Interviewer: The surface this nanobody covers is largely helical, a patch of aromatic and aliphatic side chains bordered by acidic ones. It belongs to a VapC family toxin of a type II toxin-antitoxin system from Halobacteria.

The target sequence is: MSVPDRVVFDIEPIVAHADDEPGSESVEEYLNAITAENATGYISRVNLTEIRYIIARKYDRNVADEYLDWLLDLGLTPVNIEALWDNAAEYVIEYNPSLGDSFALATAEAVDGTLLVGADDDYDDITTVAIERFREDPA

The starting nanobody is: QLQLVESGGGLVQAGGSMRLSCAASGSIDGKLMGWHRQAPGKQRELVAAIGKDRIYYDDSVKGRFTISRDNTKNTVYLQMNSLKVEDTAVYYCARLDFSGGPRYYWGQGTQVTVSS

This is the structural model for those sequences.
């Protein structure tokens, strides 16, 4: 299995991993590649914010804190908002994604990385970043 | 296979102290370990947890209970002071693993009974 050299995460692959949803095993392969230093993983601070409150609501604050620490200890590199905000706004203007998705796109462009997306997102019109799906749409 | 074995439970007078131990069959270094409890007819609830760099306590036990670990013995402790009748429950040791998603591993439980 070949994973991209630079992998960008948004909330969806991480939540799929946390909840053992379809595609969780695929996300684990990307995380293992990062742990093994065979790939570099990135995530924006906006997406980390989303993960924190989503996991805290689903489990509790303690689990959210420890899960985020675990993700960062694996080697996921946080990307600060200052580097991203202006370009994220352009993604919202042009494509109208969620704010979280706009920061994920801006991150992927900034690091010249491949954004991991799920089956539900419509990224067909976006040509500025490489996109890879971690799970298949059932139809 | 990971095994968690609790010990140290029993009967204690209100206001007393008790120390629970949880021996793990494998390394606990860097793992999120915790104590949960379940009173009769109630749902299991988190009491205390200890991660790599953080400690959490439920508000009902804060100031009275102390969680600690000894990584060289693969053991987690719960020191319970100023015990109340409301603390009566089966206490379960837990490990939360994140590889393959968040997943709990549970011990068999140890009964703590606080009498007035």
């Amino acid at each position: 299995m070949s994973v991209p050299d630079r992998v960008v995460f948004d909330i969806e692959p991480i939540v799929a991993h946390a909840d053992d949803e379809p595609g969780s095993e695929s996300v684990e392969e990307y995380l293992n590649a990062i742990t093994a230093e065979n790939a570099t993983g990135y995530i924006s601070r906006v997406n980390l914010t989303e993960i924190r409150y989503i996991i805290a609501r689903k489990y509790d604050r303690n689990v959210a804190d420890e899960y985020l620490d675990w993700l960062l200890d694996l080697g996921l590199t946080p990307v600060n908002i200052e580097a991203l905000w202006d370009n994220a706004a352009e993604y919202v203007i042009e494509y109208n994604p969620s704010l979280g998705d706009s920061f994920a796109l801006a991150t992927a462009e900034a690091v010249d990385g491949t954004l991991l997306v799920g089956a539900d997102d419509d990224y067909d019109d976006i040509t500025t970043v490489a996109i890879e799906r971690f799970r298949e749409d059932p139809a | 296979q990971l095994q968690l074995v609790e010990s140290g439970g029993g009967l204690v007078q209100a206001g007393g102290s008790m120390r629970l131990s949880c021996a793990a069959s494998g390394s606990i270094d860097g793992k999120l370990m915790g104590w949960h409890r379940q009173a009769p007819g109630k749902q299991r609830e988190l009491v205390a947890a200890i991660g790599k760099d953080r400690i959490y306590y439920d508000d009902s036990v804060k100031g009275r209970f102390t969680i600690s670990r000894d990584n060289t013995k693969n053991t987690v402790y719960l020191q319970m002071n100023s015990l109340k009748v409301e603390d009566t429950a089966v206490y379960y040791c837990a490990r939360l693993d994140f590889s393959g998603g968040p997943r709990y591993y549970w011990g068999q439980g140890t009964q703590v009974t606080v009498s007035s």

How do they meet?

Designer: The structures and the changes in binding are all predictions, not measurements. Numbering runs sequentially along each chain, not by an antibody scheme. In the binder's CDR2, K52 forms a salt bridge with target D73, R54 pairs with target E66 and D69, and Y56 rests against target N62. In CDR3, F98 lies against target E66, Y67 and W70, and P102 against target A18, Y59 and Y67. The binder residues between those two hydrogen-bond to target H17 and E28.

Interviewer: What's the effect of K52N/S99G/P102L on binding?

Designer: Positive, by prediction, so this mutant becomes the parent. Leucine keeps proline's neighbours, reaches target I55 and V63, and makes a backbone-to-backbone hydrogen bond with target A18. Unlike proline, it has a backbone NH to offer. That may outweigh losing the salt bridge to target D73 and serine's bond to target E28, though the changes aren't separated.

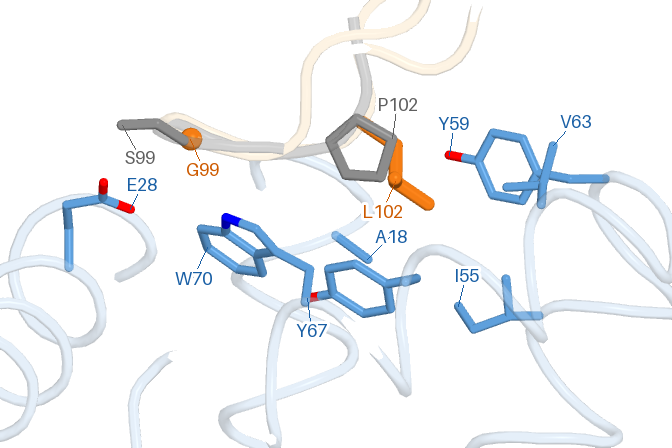
P102L and S99G are shown near target A18, E28, Y59 and W70, with old side chains gray, new ones orange and target residues blue. These views use one predicted model apiece and draw its polar contacts as dashes; the description keeps to bonds found in a majority of the models.

Interviewer: Rate R54H/G100A/R103G: helps, hurts, or neutral?

Designer: It hurts badly in the model. Binder R54 loses its salt bridges to target E66 and D69, and binder R103 its bridge to target D20. Histidine still hydrogen-bonds to target E66 but is mostly uncharged, and binder D53 now sits near the like charge of target D69. Removing positive charge beside an acidic surface is a plausible cause.

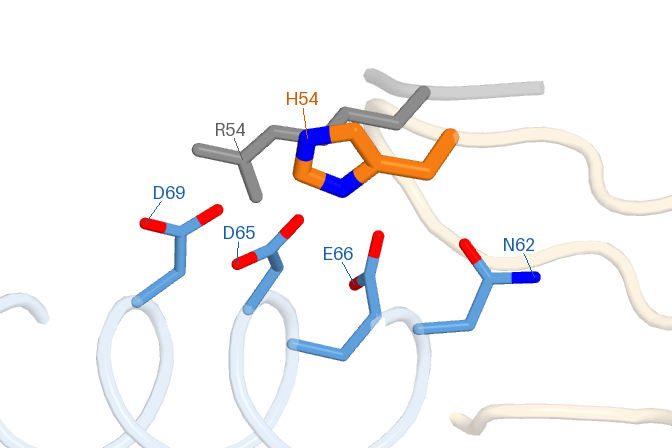
R54H is shown with target N62, D65, E66 and D69.

Interviewer: Would G99V/Y104V be a gain or a loss?

Designer: A large predicted loss. In the parent, binder G99 only grazes target E28 and W70, and binder Y104 grazes target Y59, D60 and V63. The mutant has no reliable placement, so contacts can't explain the result. Branched valines may distort the CDR3 loop.

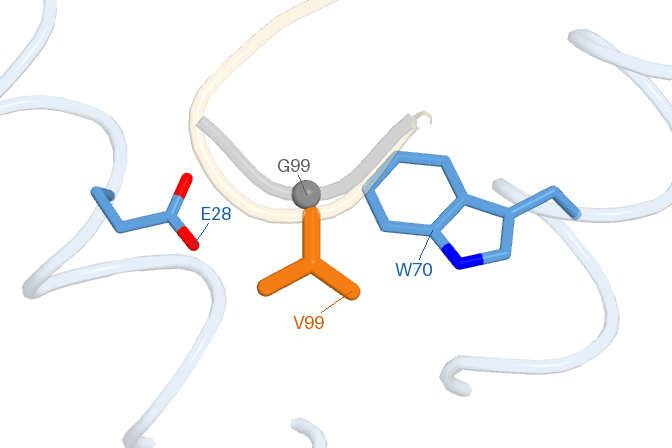
G99V appears beside target E28 and W70.

Interviewer: What does F98I do to binding?

Designer: The predicted effect is negative. Isoleucine touches the same target residues as phenylalanine: E66, Y67 and W70. I'd infer that a smaller, branched side chain fits these partly aromatic surroundings less well than a flat ring.

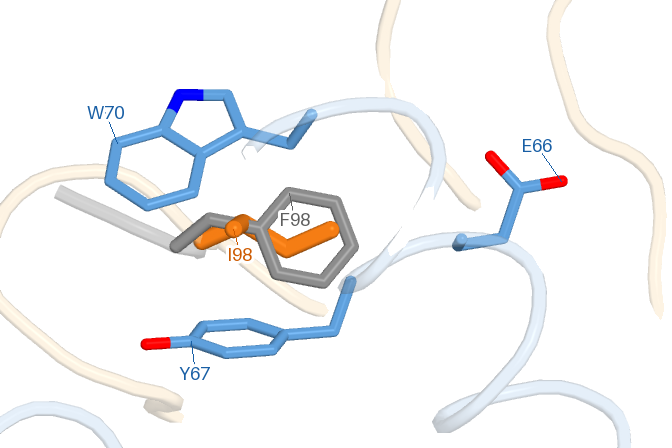
F98I is drawn against target E66, Y67 and W70.

Interviewer: Does L102R help, hurt, or make no difference?

Designer: It's predicted to hurt severely. Leucine sits among target A18, I55, Y59, V63 and Y67, whereas the arginine mutant has no convincing bound arrangement. That pocket is largely nonpolar, and burying a long, charged side chain there is probably costly.

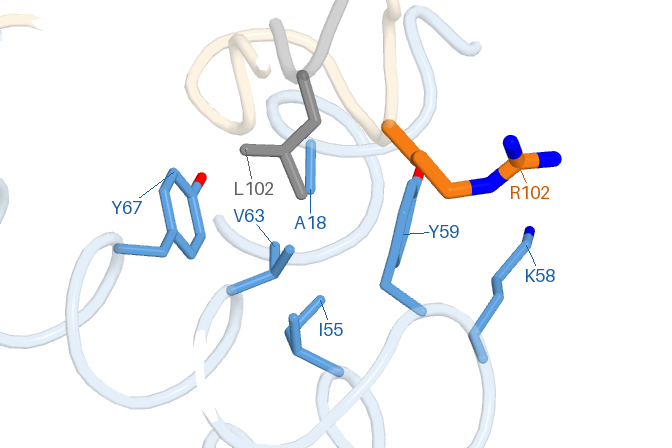
L102R, laid onto the parent's pose, is shown among target A18, I55, K58, Y59 and Y67.

Interviewer: Is G101S/Y104R a gain or a loss?

Designer: A heavy loss, as computed. Serine, like the glycine before it, only brushes the target near H17 and A18, while arginine adds a salt bridge to target D60. Elsewhere, binder R54 loses its bridge to target E66, and binder G100 its backbone bond to target E28. The new charge pair apparently can't make up for the disturbance.

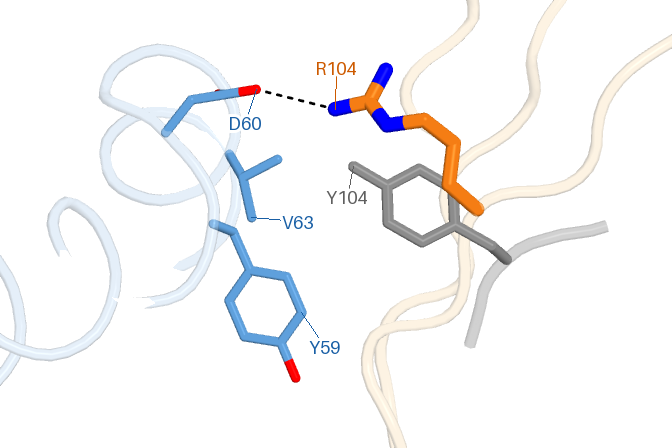
Y104R is shown near target Y59, D60 and V63.

Interviewer: What's the effect of G101Y/L102W?

Designer: Negative, and strongly so in the prediction. The parent has a glycine skimming target H17 and A18 and a leucine in the pocket. With large rings at both positions, no dependable complex emerges. Crowding seems likely, but this mutant can't say which ring is responsible.

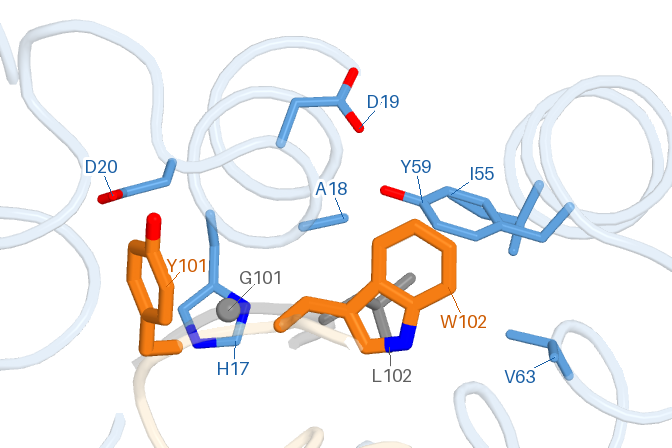
L102W and G101Y are overlaid on the parent's pose, near target H17, A18, D20 and Y59.

Interviewer: How would you rate L102I?

Designer: It helps predicted binding, and this mutant is the new parent. Isoleucine keeps leucine's pocket neighbours and the backbone bond to target A18. Binder Y56 gains a hydrogen bond to target E66, binder G99 gains one to target H17, and binder Y104 settles against target Y59, although binder G100 lets go of target E28. Branching nearer the backbone may seat the loop better.

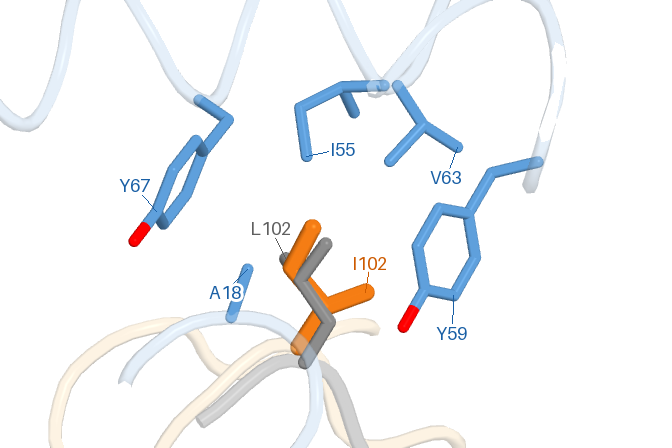
L102I is shown among target A18, I55, Y59, V63 and Y67.

Interviewer: Would Y56K be a gain or a loss for binding?

Designer: A large loss is expected. Tyrosine lies against target N62 and D65 and hydrogen-bonds to target D65 and E66. Lysine bonds only to target N62, and binder G99 and G101 lose their bonds to target H17. Even beside acidic residues, a positive charge seems a poor substitute for the ring and its hydroxyl.

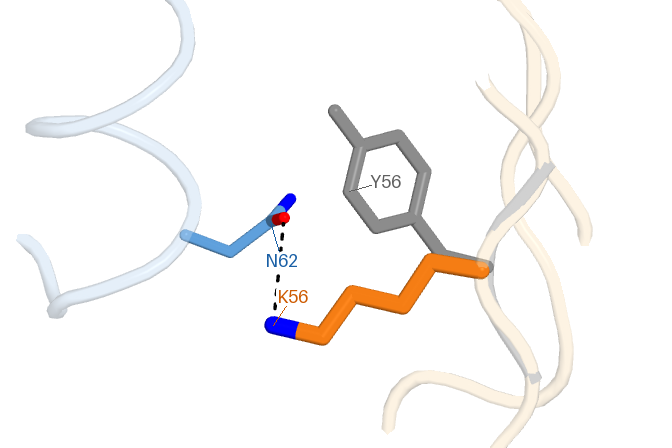
Y56K is shown beside target N62, with the parent laid onto the mutant's pose.

Interviewer: What's the effect of G101P/I102L?

Designer: Negative, in the model. Proline touches target D20 but lacks glycine's backbone bond to target H17, and binder F98 and G99 lose theirs to that histidine too. Leucine stays in the pocket, gaining a backbone bond to target Y59 and losing touch with target V63. Proline may constrain the loop, but leucine already ranks below isoleucine, so either could contribute.

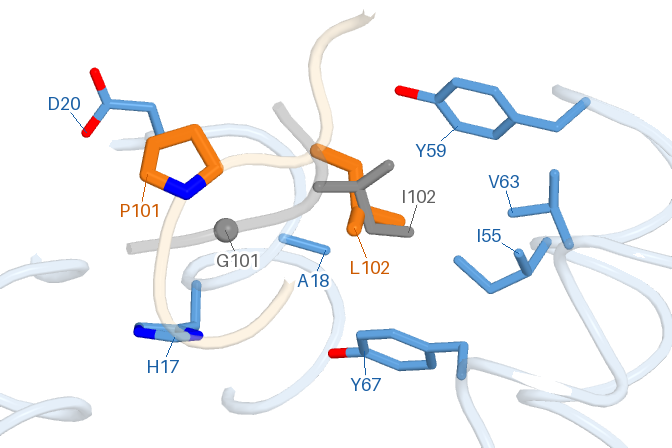
I102L and G101P appear with target H17, A18, D20, Y59 and V63.

Interviewer: Rate G101Y alone: helps, hurts, or neutral?

Designer: It hurts, by prediction. Tyrosine leans on target D20, but the backbone bonds from binder positions 98, 99 and 101 to target H17 disappear, with binder G100 bonding there instead. Binder Y56 also loses its bond to target E66. Glycine probably permits a turn that larger residues disturb.

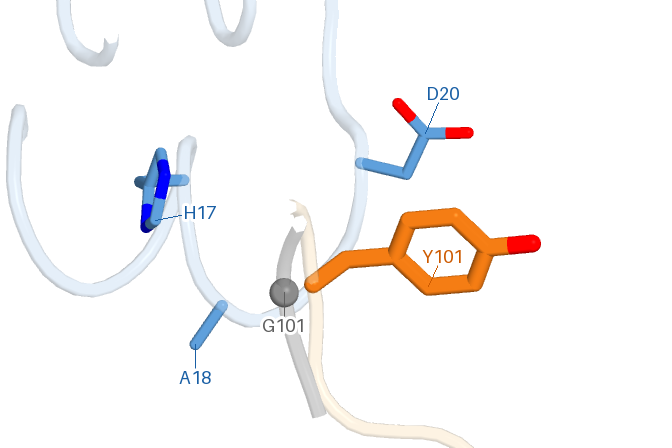
G101Y is drawn near target H17, A18 and D20.

Interviewer: Gain or loss for G51R/I102D?

Designer: A steep predicted loss. Binder G51 scarcely reaches target E66 in the parent, while binder I102 fills the pocket. The mutant can't be placed with confidence. Aspartate would bring charge into nonpolar surroundings, and arginine may not fit where glycine sits.

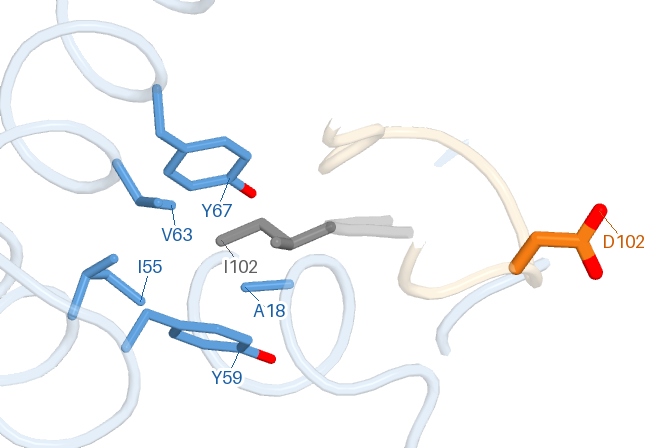
I102D, laid onto the parent's pose, is shown among target A18, I55, Y59, V63 and Y67.

Interviewer: What effect does R54H/G101D/I102V have?

Designer: A strongly negative one, as modelled. The changes strike the salt bridges to target E66 and D69, the glycine bonded to target H17, and the pocket residue all at once. The resulting complex is too uncertain to read. Lost charge pairing, a stiffer turn and an underfilled pocket are all candidates.

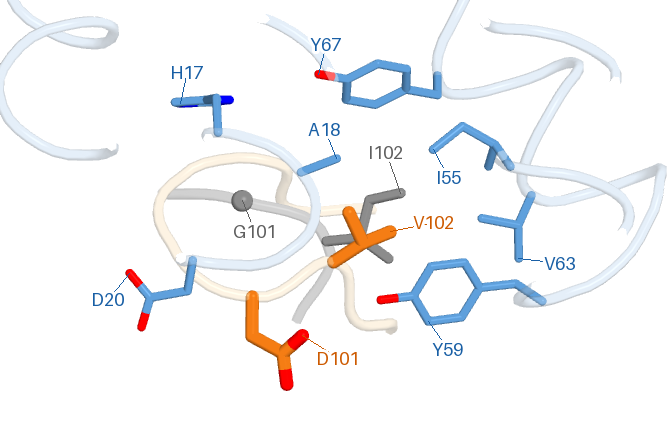
I102V and G101D are shown with target H17, A18, D20, I55 and Y67.

Interviewer: Does R54L help or hurt, or is it neutral?

Designer: It hurts predicted binding a great deal. Arginine's salt bridges to target E66 and D69 give way to a leucine resting on target N62, and binder Y56 loses its bond to target E66. This change stands alone, so it supports the idea that the position needs a long, positive side chain. Both mutants containing R54H fit that reading.

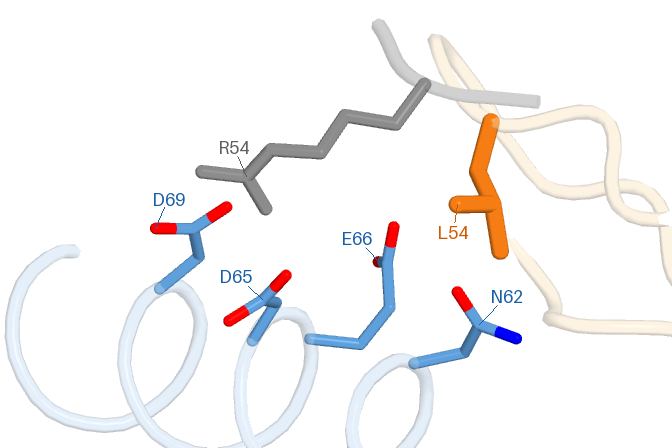
R54L appears beside target N62, D65, E66 and D69.

Interviewer: Would N52K/L96V be a gain or a loss?

Designer: A predicted gain, and both changes pass into the parent. Asparagine hardly reaches target E66, whereas the restored lysine has a backbone hydrogen bond with it and a salt bridge to target D73. Valine gives up leucine's steady contact with target V63. Elsewhere, binder A49 meets target N62 and binder G100 regains target E28, while binder F98 and G99 release target H17 and binder R103 releases target D20. The lysine is an appealing explanation, but it isn't tested alone.

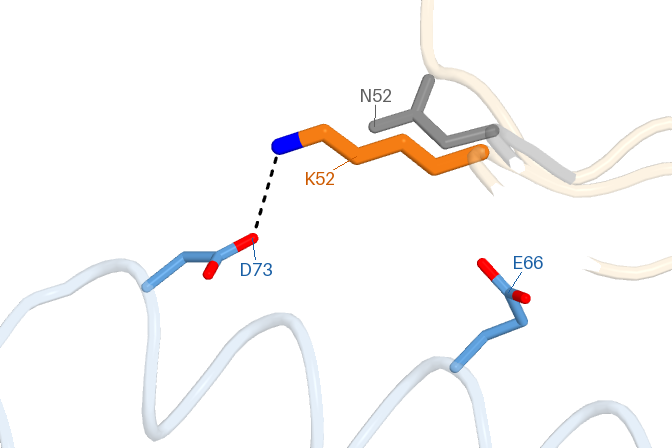
N52K is shown with target E66 and D73.

Interviewer: And the effect of Y56M/F98Y?

Designer: Negative, by a wide computed margin. Methionine still touches target N62, the new tyrosine still meets target E66, Y67 and W70, and binder R103 even regains its bridge to target D20. The contacts don't explain the drop. Losing the ring at binder position 56 or burying a hydroxyl at 98 might.

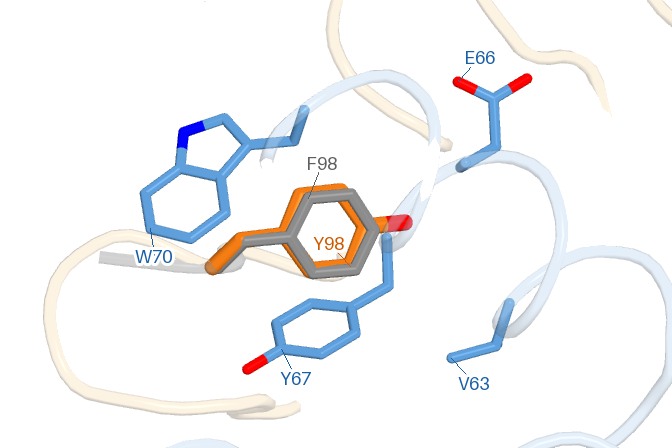
F98Y is drawn among target V63, E66, Y67 and W70.

Interviewer: How do you rate F98K?

Designer: It's expected to hurt sharply. Phenylalanine lies against target E66, Y67 and W70, and with lysine there is no trustworthy bound structure. Taken with F98I, that suggests this site prefers a nonpolar ring, despite the nearby glutamate.

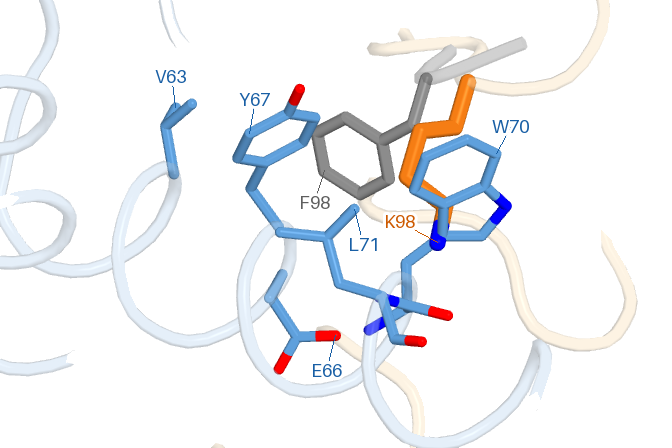
F98K is overlaid on the parent's pose, near target E66, Y67, W70 and L71.

Interviewer: Is G99N/G101S/I102K a gain or a loss?

Designer: A large loss in the prediction. In the parent, binder G99 skims target E28 and W70, binder G101 bonds to target H17, and binder I102 occupies the pocket. The mutant finds no clear position on the target. Lysine in the pocket echoes the arginine and aspartate mutants, though replacing the glycines could matter too.

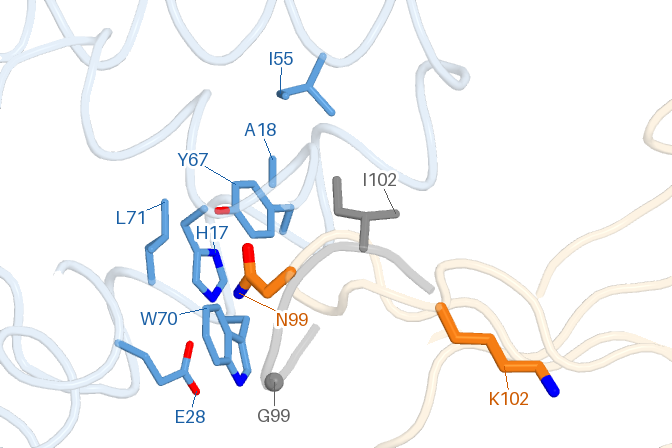
I102K and G99N, laid onto the parent's pose, are shown with target A18, E28, I55, Y67 and W70.

Interviewer: Which design ranks best overall?

Designer: The parent that comes out of N52K/L96V. It differs from the start by L96V/S99G/P102I, since binder position 52 is lysine again. Its predicted binding is far better than the start's, and its interface is modelled with confidence.

Its sequence is: QLQLVESGGGLVQAGGSMRLSCAASGSIDGKLMGWHRQAPGKQRELVAAIGKDRIYYDDSVKGRFTISRDNTKNTVYLQMNSLKVEDTAVYYCARVDFGGGIRYYWGQGTQVTVSS

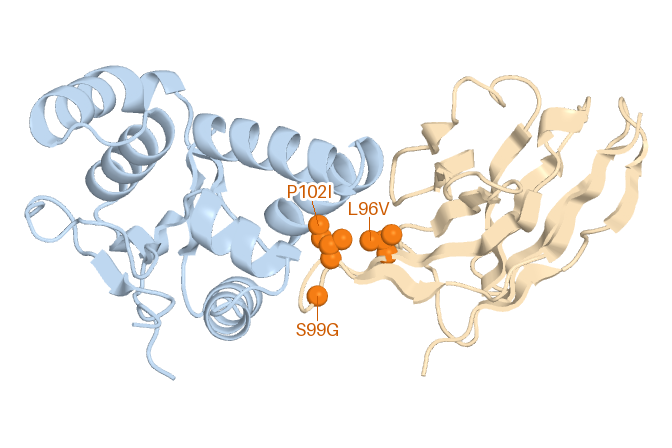
The whole final complex is shown with the target pale blue, the binder pale orange and the side chains that differ from the start as orange spheres.

Interviewer: So what does this target want from a binder?

Designer: The predictions favor a nonpolar centre supplied by CDR3. Binder position 102 does best with isoleucine, ahead of leucine, filling the pocket of target A18, I55, Y59, V63 and Y67 while its backbone bonds to target A18. Binder position 98 does best with phenylalanine against target Y67 and W70. Between them, glycines at 99 to 101 appear to let the backbone approach target H17 and E28.

Along the acidic edge, the predictions favor CDR2 carrying arginine at 54 for target D69 and nearby E66, lysine at 52 for target D73, and tyrosine at 56 against target N62. The evidence for that lysine, like that for binder V96 and G99, comes only from combined changes.

They disfavor charge at binder positions 98 and 102, bulky or rigid residues in the glycine turn, and giving up binder R54 or Y56. Positive charge seems useful where it reaches an acidic partner without displacing a ring or disturbing the rest of the interface.